Designing a minibinder against a Desulfoluna flavodoxin domain-containing protein

This site asks a binder to cover exposed aromatic and aliphatic side chains while accommodating the basic residues and backbone groups beside them, which are costly to take out of water. The target is a flavodoxin domain-containing protein from Desulfoluna, and the binder has 83 residues. All structures and outcomes here come from computation, not experiment.

Target sequence: MRKTLLVFYSRSGTTKALAEKIRARLGCDVDMEEVIDLKGRDGFFGNLTGGIDALFQRQTDIGSSTHDASGYDRIIIGTPVWYGNLAPAIRTWITQNATHINGSAMGFFCTFAGKGDARAGKKFQGVAKPMAPAFLSVQNGEKDEITLGKVAAFAESLT

Starting binder: GKVTIILQFDDDVEDDIAEFFVDFHENGPAKAKVKDEESKKIVKGLTVKANFNENTKILTAIFQQDDEELSKKLVKKLAKVLQ

Co-folded model of the target and the binder:
Amino acid sequence: MRKTLLVFYSRSGTTKALAEKIRARLGCDVDMEEVIDLKGRDGFFGNLTGGIDALFQRQTDIGSSTHDASGYDRIIIGTPVWYGNLAPAIRTWITQNATHINGSAMGFFCTFAGKGDARAGKKFQGVAKPMAPAFLSVQNGEKDEITLGKVAAFAESLT
Amino acid sequence: GKVTIILQFDDDVEDDIAEFFVDFHENGPAKAKVKDEESKKIVKGLTVKANFNENTKILTAIFQQDDEELSKKLVKKLAKVLQ
Repeated sequence: MRKTLLVFYSRSGTTKALAEKIRARLGCDVDMEEVIDLKGRDGFFGNLTGGIDALFQRQTDIGSSTHDASGYDRIIIGTPVWYGNLAPAIRTWITQNATHINGSAMGFFCTFAGKGDARAGKKFQGVAKPMAPAFLSVQNGEKDEITLGKVAAFAESLT
Repeated sequence: GKVTIILQFDDDVEDDIAEFFVDFHENGPAKAKVKDEESKKIVKGLTVKANFNENTKILTAIFQQDDEELSKKLVKKLAKVLQ
């Protein structure tokens, strides 16, 4: 039985909702780590900082972790897609934990508005350097029935 | 007054910058949700025009706020965004 850490960033709750569906499908032995971006990302100026920081592939100040990534057999990473990129908070978490993210089963999931999910997946591979990760992308506003089917397939590929 | 932001990107940038430019230009201050009272005042009278030159990879954004006092506050906010 694999012990899983599900690490995600969510600004509006959309990515968090997907993370919860994935946890529910995987069952017990999943710990959840929500990465907190200490920089303001809401409102007009927050959206502007978010877009610029994502486009320049910047890191940010993140809250303290409550879980030690080295204690897990499997790491699942989740982010919203910001202009084809990872959100800065999740990029930061990956970079800070790079030496502990090796070899075992990895999953990547993202939420996106219209496009950029494939590009974000490529950016994830460049930062995390996983071997053949499982990949899930869900468009915002997608019907729950379709999303849950994708989640089931994603969970199967992680076993 | 007017505040101009100029961003130079590398030649190997993806369409992501074009997407940011369109989204920012189309969905700018008129559609923004802002809770902070100072930001609400700045955004209410704010117009934004943006251009992206695909050959030079330069994004130019012009922020216009006619109220002089709010324009000074806008400059301060934009400087912080670029940090």

At the start, a largely hydrophobic group of binder residues surrounds target Phe44, Phe45 and Leu48. Binder Leu7 and Phe9 meet target Ile52 and Phe56, while the binder's first helix reaches target Tyr83 and Arg119. Each round builds on the best design so far and is compared with it.

The first round models Leu74His, in the binder's third helix, and it appears to impair binding severely. Leucine rests against target Phe45, whereas the histidine variant has no reliable docked position. A polar ring probably suits this greasy contact poorly. Leu74 stays.

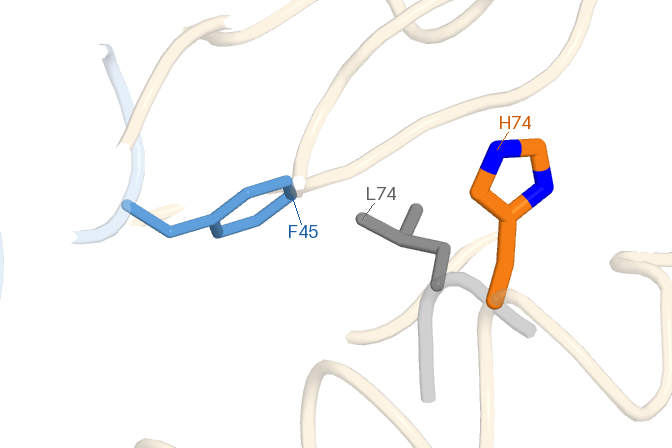
Leu74His laid onto the earlier design's pose beside target Phe45, with the old side chain gray, the new one orange and target residues blue. Each close-up shows one of several predicted models, with close polar atoms joined by dashes; some don't hold up in repeat predictions, and the text doesn't count them.

The predicted effect of Asp16Phe, in the first helix, is an improvement in binding. Aspartate touches target Tyr83 and forms a salt bridge with Arg119. Phenylalanine keeps these neighbors and adds Gly84, Lys115 and Gly116, plausibly because glycines let a flat ring approach the backbone. Binder Glu19 loses its bridge to Arg119, but binder Asp12 now pairs with target Arg119 and Lys123, and binder Val13 reaches target Leu55. The change is kept.

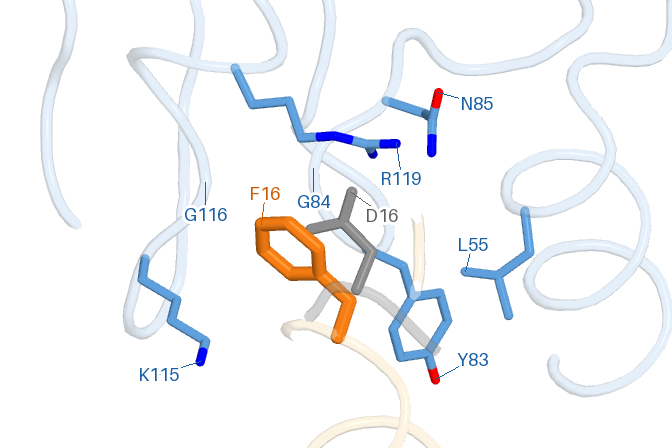
Asp16Phe with target Tyr83, Gly84, Lys115, Gly116 and Arg119.

The Lys77Gln form of the binder is predicted to grip the target less tightly. Either side chain lies against target Phe45 from the third helix, so the contacts do not explain the loss, though lysine's length or charge may matter. Lys77 stays.

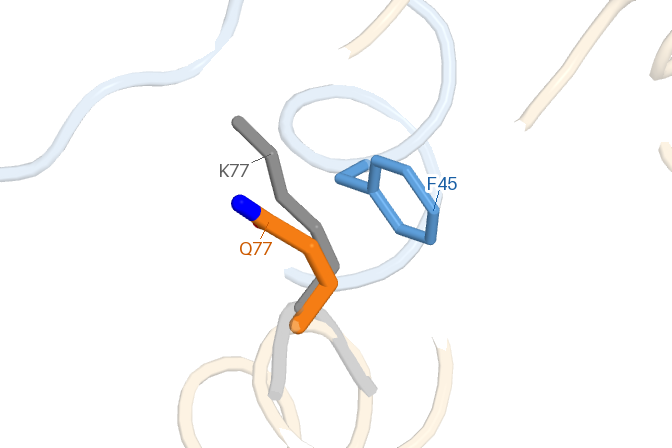
Lys77Gln beside target Phe45.

Modeled next is Asp12Glu/Ala32Ile, both in loops, and it appears to weaken binding greatly. Beforehand, Asp12 has salt bridges to target Arg119 and Lys123, and Ala32 touches target Phe44. Afterward, the binder cannot be placed with confidence. The longer acid might misalign, or isoleucine might crowd Phe44, but their effects cannot be separated. Neither is kept.

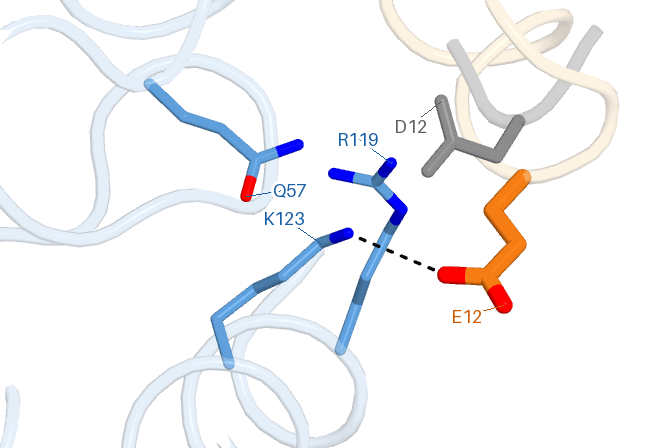
Asp12Glu with target Gln57, Arg119 and Lys123.

Judged against the best design so far, the computed effect of Phe24Met/Val34Asp is better binding. Position 24, in the first helix, goes from touching target Phe44, Asn47 and Leu48 to touching only Leu48. Loop residue Val34 merely grazes target Gly43 and Phe44, while aspartate settles against Gly43 and hydrogen bonds to the Phe44 backbone. Binder Val48 also gains contact with Phe44. Satisfying an exposed backbone group could help, but the gain belongs to the pair, and both carry forward.

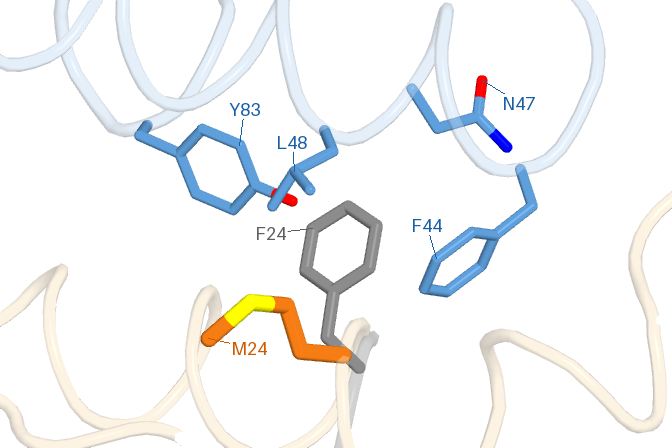
Phe24Met with target Phe44, Asn47, Leu48 and Tyr83.

The Glu19Lys/Ile42Gln form is expected to hold the target far less tightly. Glu19, in the first helix, contacts target Tyr83, and Ile42, in the second, contacts target Phe45. The variant yields no trustworthy complex. Positive charge near the target's basic patch or an amide against Phe45 could be responsible. Both changes are dropped.

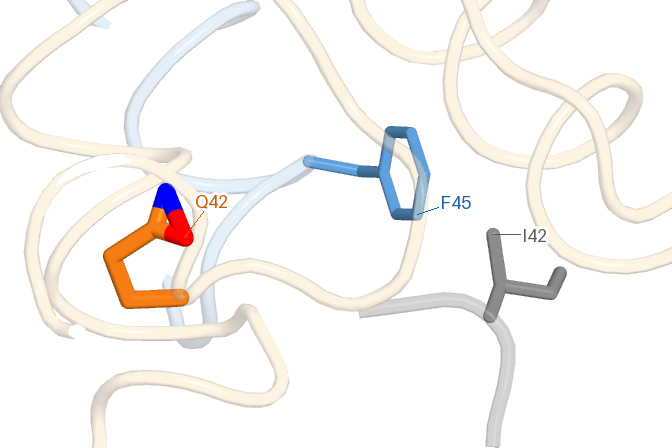
Ile42Gln laid onto the earlier design's pose beside target Phe45.

This round models Asp12Thr/Phe63Trp, and it appears to impair binding. Threonine gives up the salt bridges to target Arg119 and Lys123, along with a backbone hydrogen bond to Arg119. On the third strand, tryptophan meets target Phe44 and Leu48 as phenylalanine does, while binder Val48 loses Phe44. Lost charge pairing is a plausible cause, as is the added bulk. The pair is discarded.

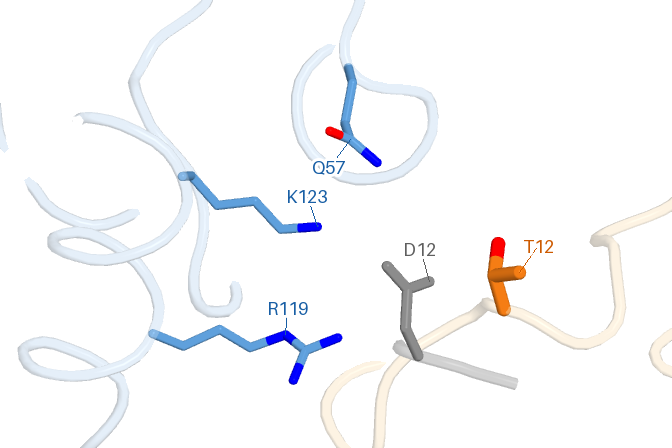
Asp12Thr with target Gln57, Arg119 and Lys123.

The predicted effect of Asp34Tyr is a reduction in binding. Tyrosine lies against target Gly43 and Phe44 but lacks the backbone hydrogen bond, suggesting that extra packing does not replace it. Elsewhere, binder Asp11 takes over Asp12's salt bridges, and binder Met24 gains contact with Phe44 as Ala32 loses it. Asp34 stays.

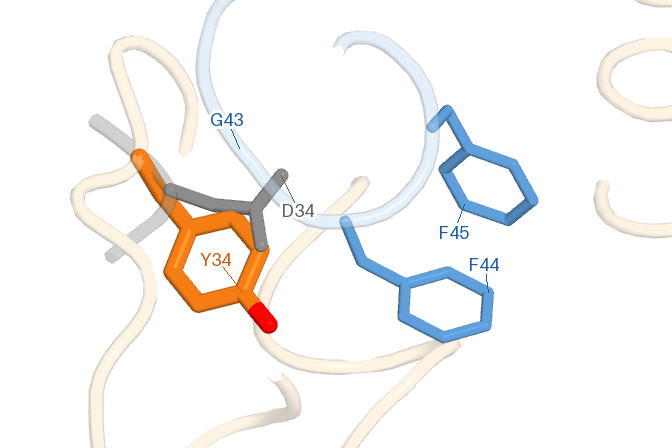
Asp34Tyr with target Gly43, Phe44 and Phe45.

The Leu82Met form is computed to grip about as tightly as the best design so far. At this end of the third helix, either side chain only brushes target Ile52 and Arg58, which may explain the indifference. Binder Val48 loses target Phe44 without evident cost. Leu82 is retained.

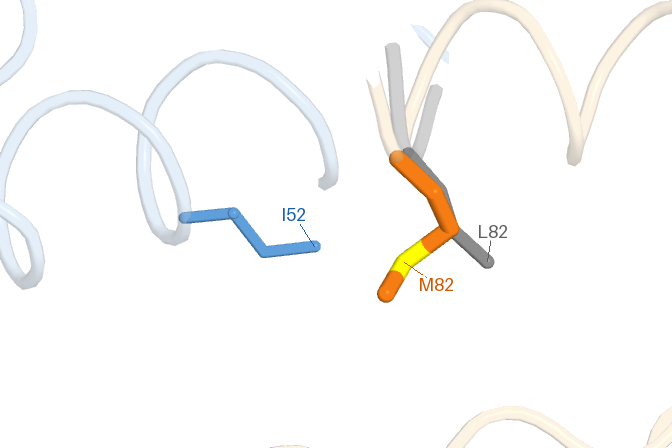
Leu82Met beside target Ile52.

When Asp34Leu is modeled, it appears to weaken binding. Leucine scarcely reaches target Gly43 and Phe44, and its side chain cannot hydrogen bond. Together with the tyrosine result, this points to the value of aspartate's bond to the backbone. However, the salt bridges again move from binder Asp12 to Asp11, which also bonds to target Gln57, so the cause may not be purely local. Asp34 remains.

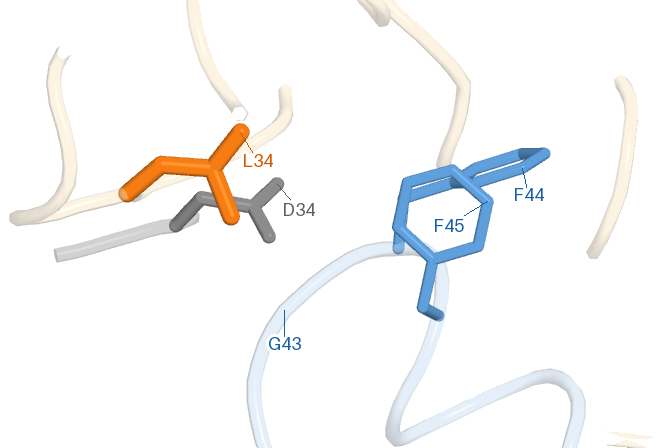
Asp34Leu with target Gly43, Phe44 and Phe45.

The computed effect of His25Leu, in the first helix, is a large improvement in binding. Histidine has no consistent target contact, and leucine only skims target Phe44 and Leu48, so direct contact explains little. Along the same helix, binder Ile17 gains target Tyr83 and Arg119, and binder Phe21 gains target Gly51. Meanwhile binder Val13 leaves target Leu55, and backbone hydrogen bonds from binder Asp12 and Asp15 to the target disappear. Leucine may let the helix seat differently. The change carries forward.

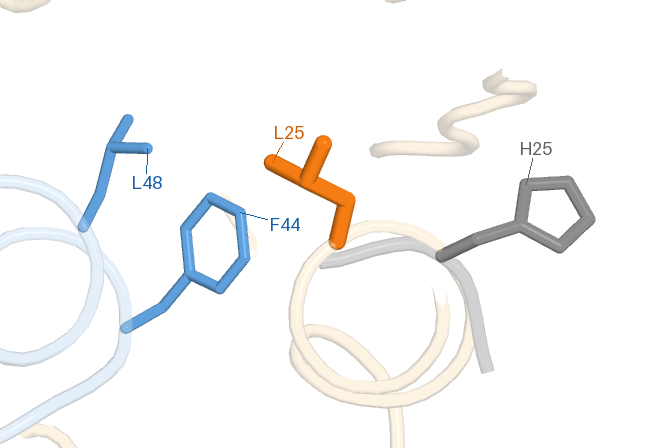
His25Leu with target Phe44 and Leu48.

The Lys77Arg form is predicted to hold the target about equally well. Arginine leans on target Phe45 as lysine does. Given the glutamine result, a long, positively charged side chain seems to suit this position. Lys77 is kept.

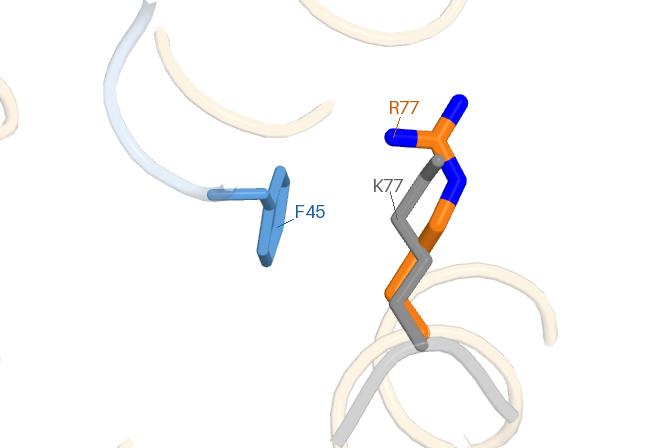
Lys77Arg beside target Phe45.

Here the modeled change is Phe63Met, and it appears to leave binding essentially unaffected. The ring's packing against target Phe44 and Leu48 shrinks to a glancing contact with Leu48. Other binder residues around this patch may cover it well enough. Phe63 stays.

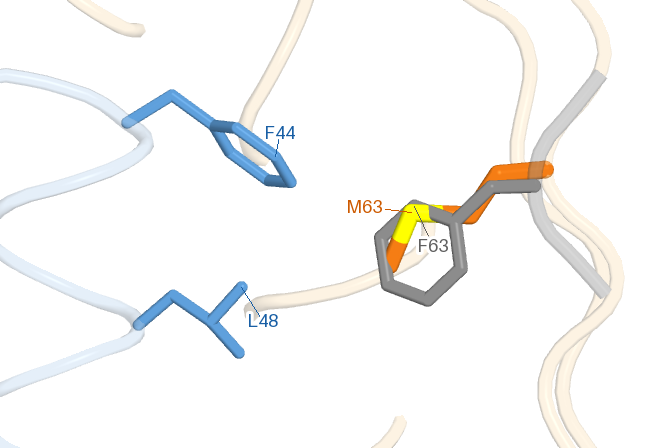
Phe63Met with target Phe44 and Leu48.

The predicted effect of Phe16His on binding is roughly neutral. By now Phe16 touches only target Lys115 and Gly116, and histidine keeps Lys115, while binder Phe21 gains target Leu48. Either ring may serve, or the position may matter less since His25Leu. Phe16 remains.

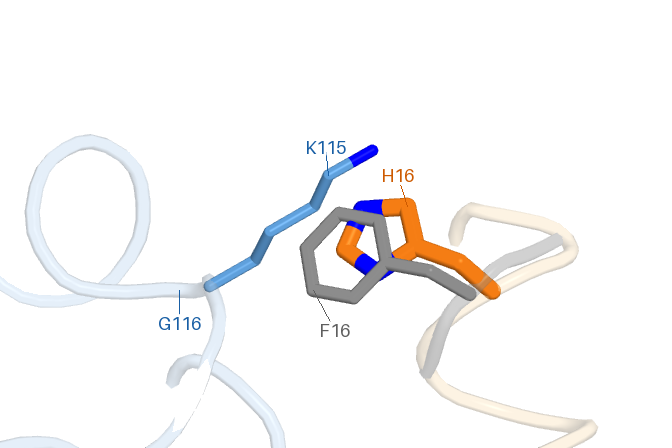
Phe16His with target Lys115 and Gly116.

The Phe20Glu form is expected to grip about as tightly as the best design so far. This first-helix position keeps target Tyr83 but loses Lys115, and binder Phe21 again picks up target Leu48. The basic surroundings may make an acid tolerable, although no new salt bridge appears. Phe20 is retained.

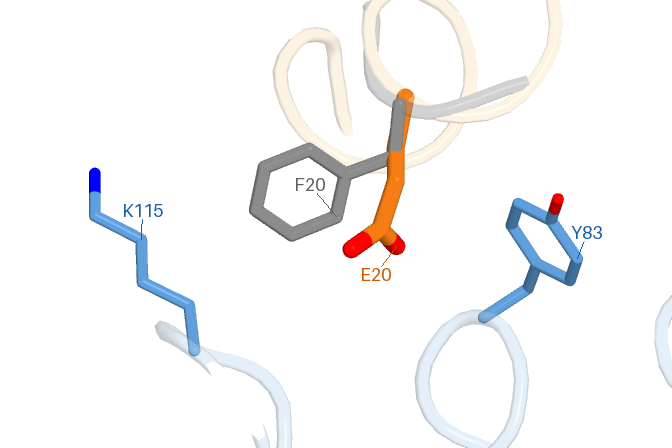
Phe20Glu with target Tyr83 and Lys115.

Modeling Leu7Phe/Ala32Gly appears to leave binding about the same. On the first strand, phenylalanine covers target Ile52 and Phe56 as leucine does, while glycine nearly lets go of target Phe44. Binder Met24 and Asp34 close onto Phe44, perhaps compensating. Binder Phe21 trades target Ile52 for Leu48, and binder Val81 loses its backbone hydrogen bond to target Arg58. Neither change is adopted.

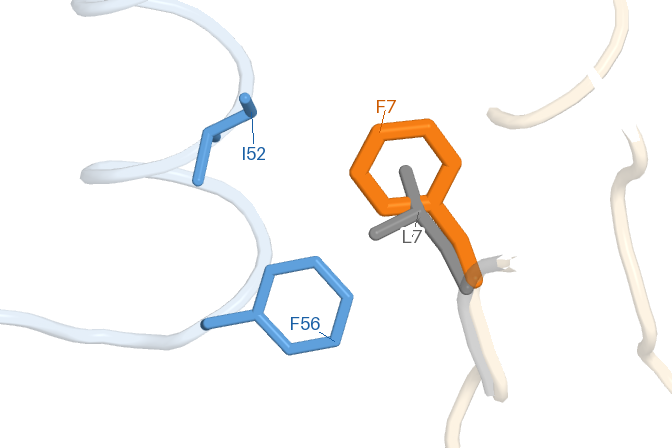
Leu7Phe with target Ile52 and Phe56.

The best design overall carries Asp16Phe/Phe24Met/His25Leu/Val34Asp. It is predicted to bind far better than the start, with a confidently modeled interface.

Final binder: GKVTIILQFDDDVEDFIAEFFVDMLENGPAKAKDKDEESKKIVKGLTVKANFNENTKILTAIFQQDDEELSKKLVKKLAKVLQ

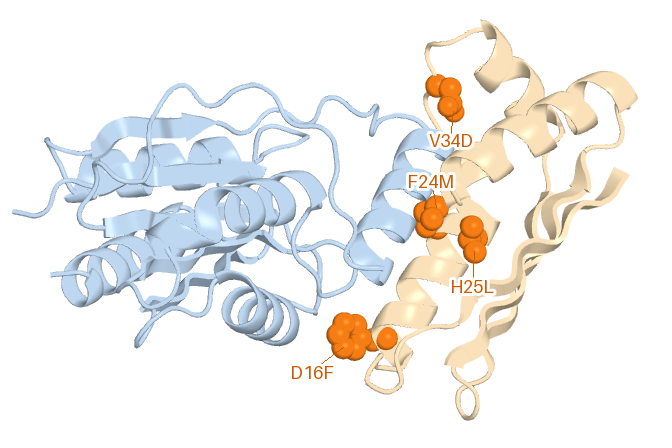
The whole final complex, with the target pale blue, the binder pale orange and side chains that differ from the start as orange spheres.

The predictions favor a hydrophobic cradle for target Phe44 and Phe45, including binder Pro29, Ile42, Val43, Leu46 and Leu74, with lysine or arginine at 77. Binder Leu7, Phe9, Phe21, Met24 and Val81 extend that cover along the target helix, and Ile17 meets target Tyr83 and Arg119. Leucine is strongly favored over histidine at binder position 25, despite little direct contact. At the polar edges, the models favor Asp34 against the target backbone and a ring over aspartate at 16, and they retain Asp12 beside target Arg119.

Binder positions 7, 20 and 82 tolerate the replacements tried, as 63 does methionine and 32 does glycine. The predictions argue against histidine at 74, glutamine at 77 and trading Asp34's hydrogen bond for bulk. More tentatively, because these changes come only in pairs, they also discourage replacing Asp12, enlarging 32 or 63, and putting lysine at 19 or a polar side chain at 42.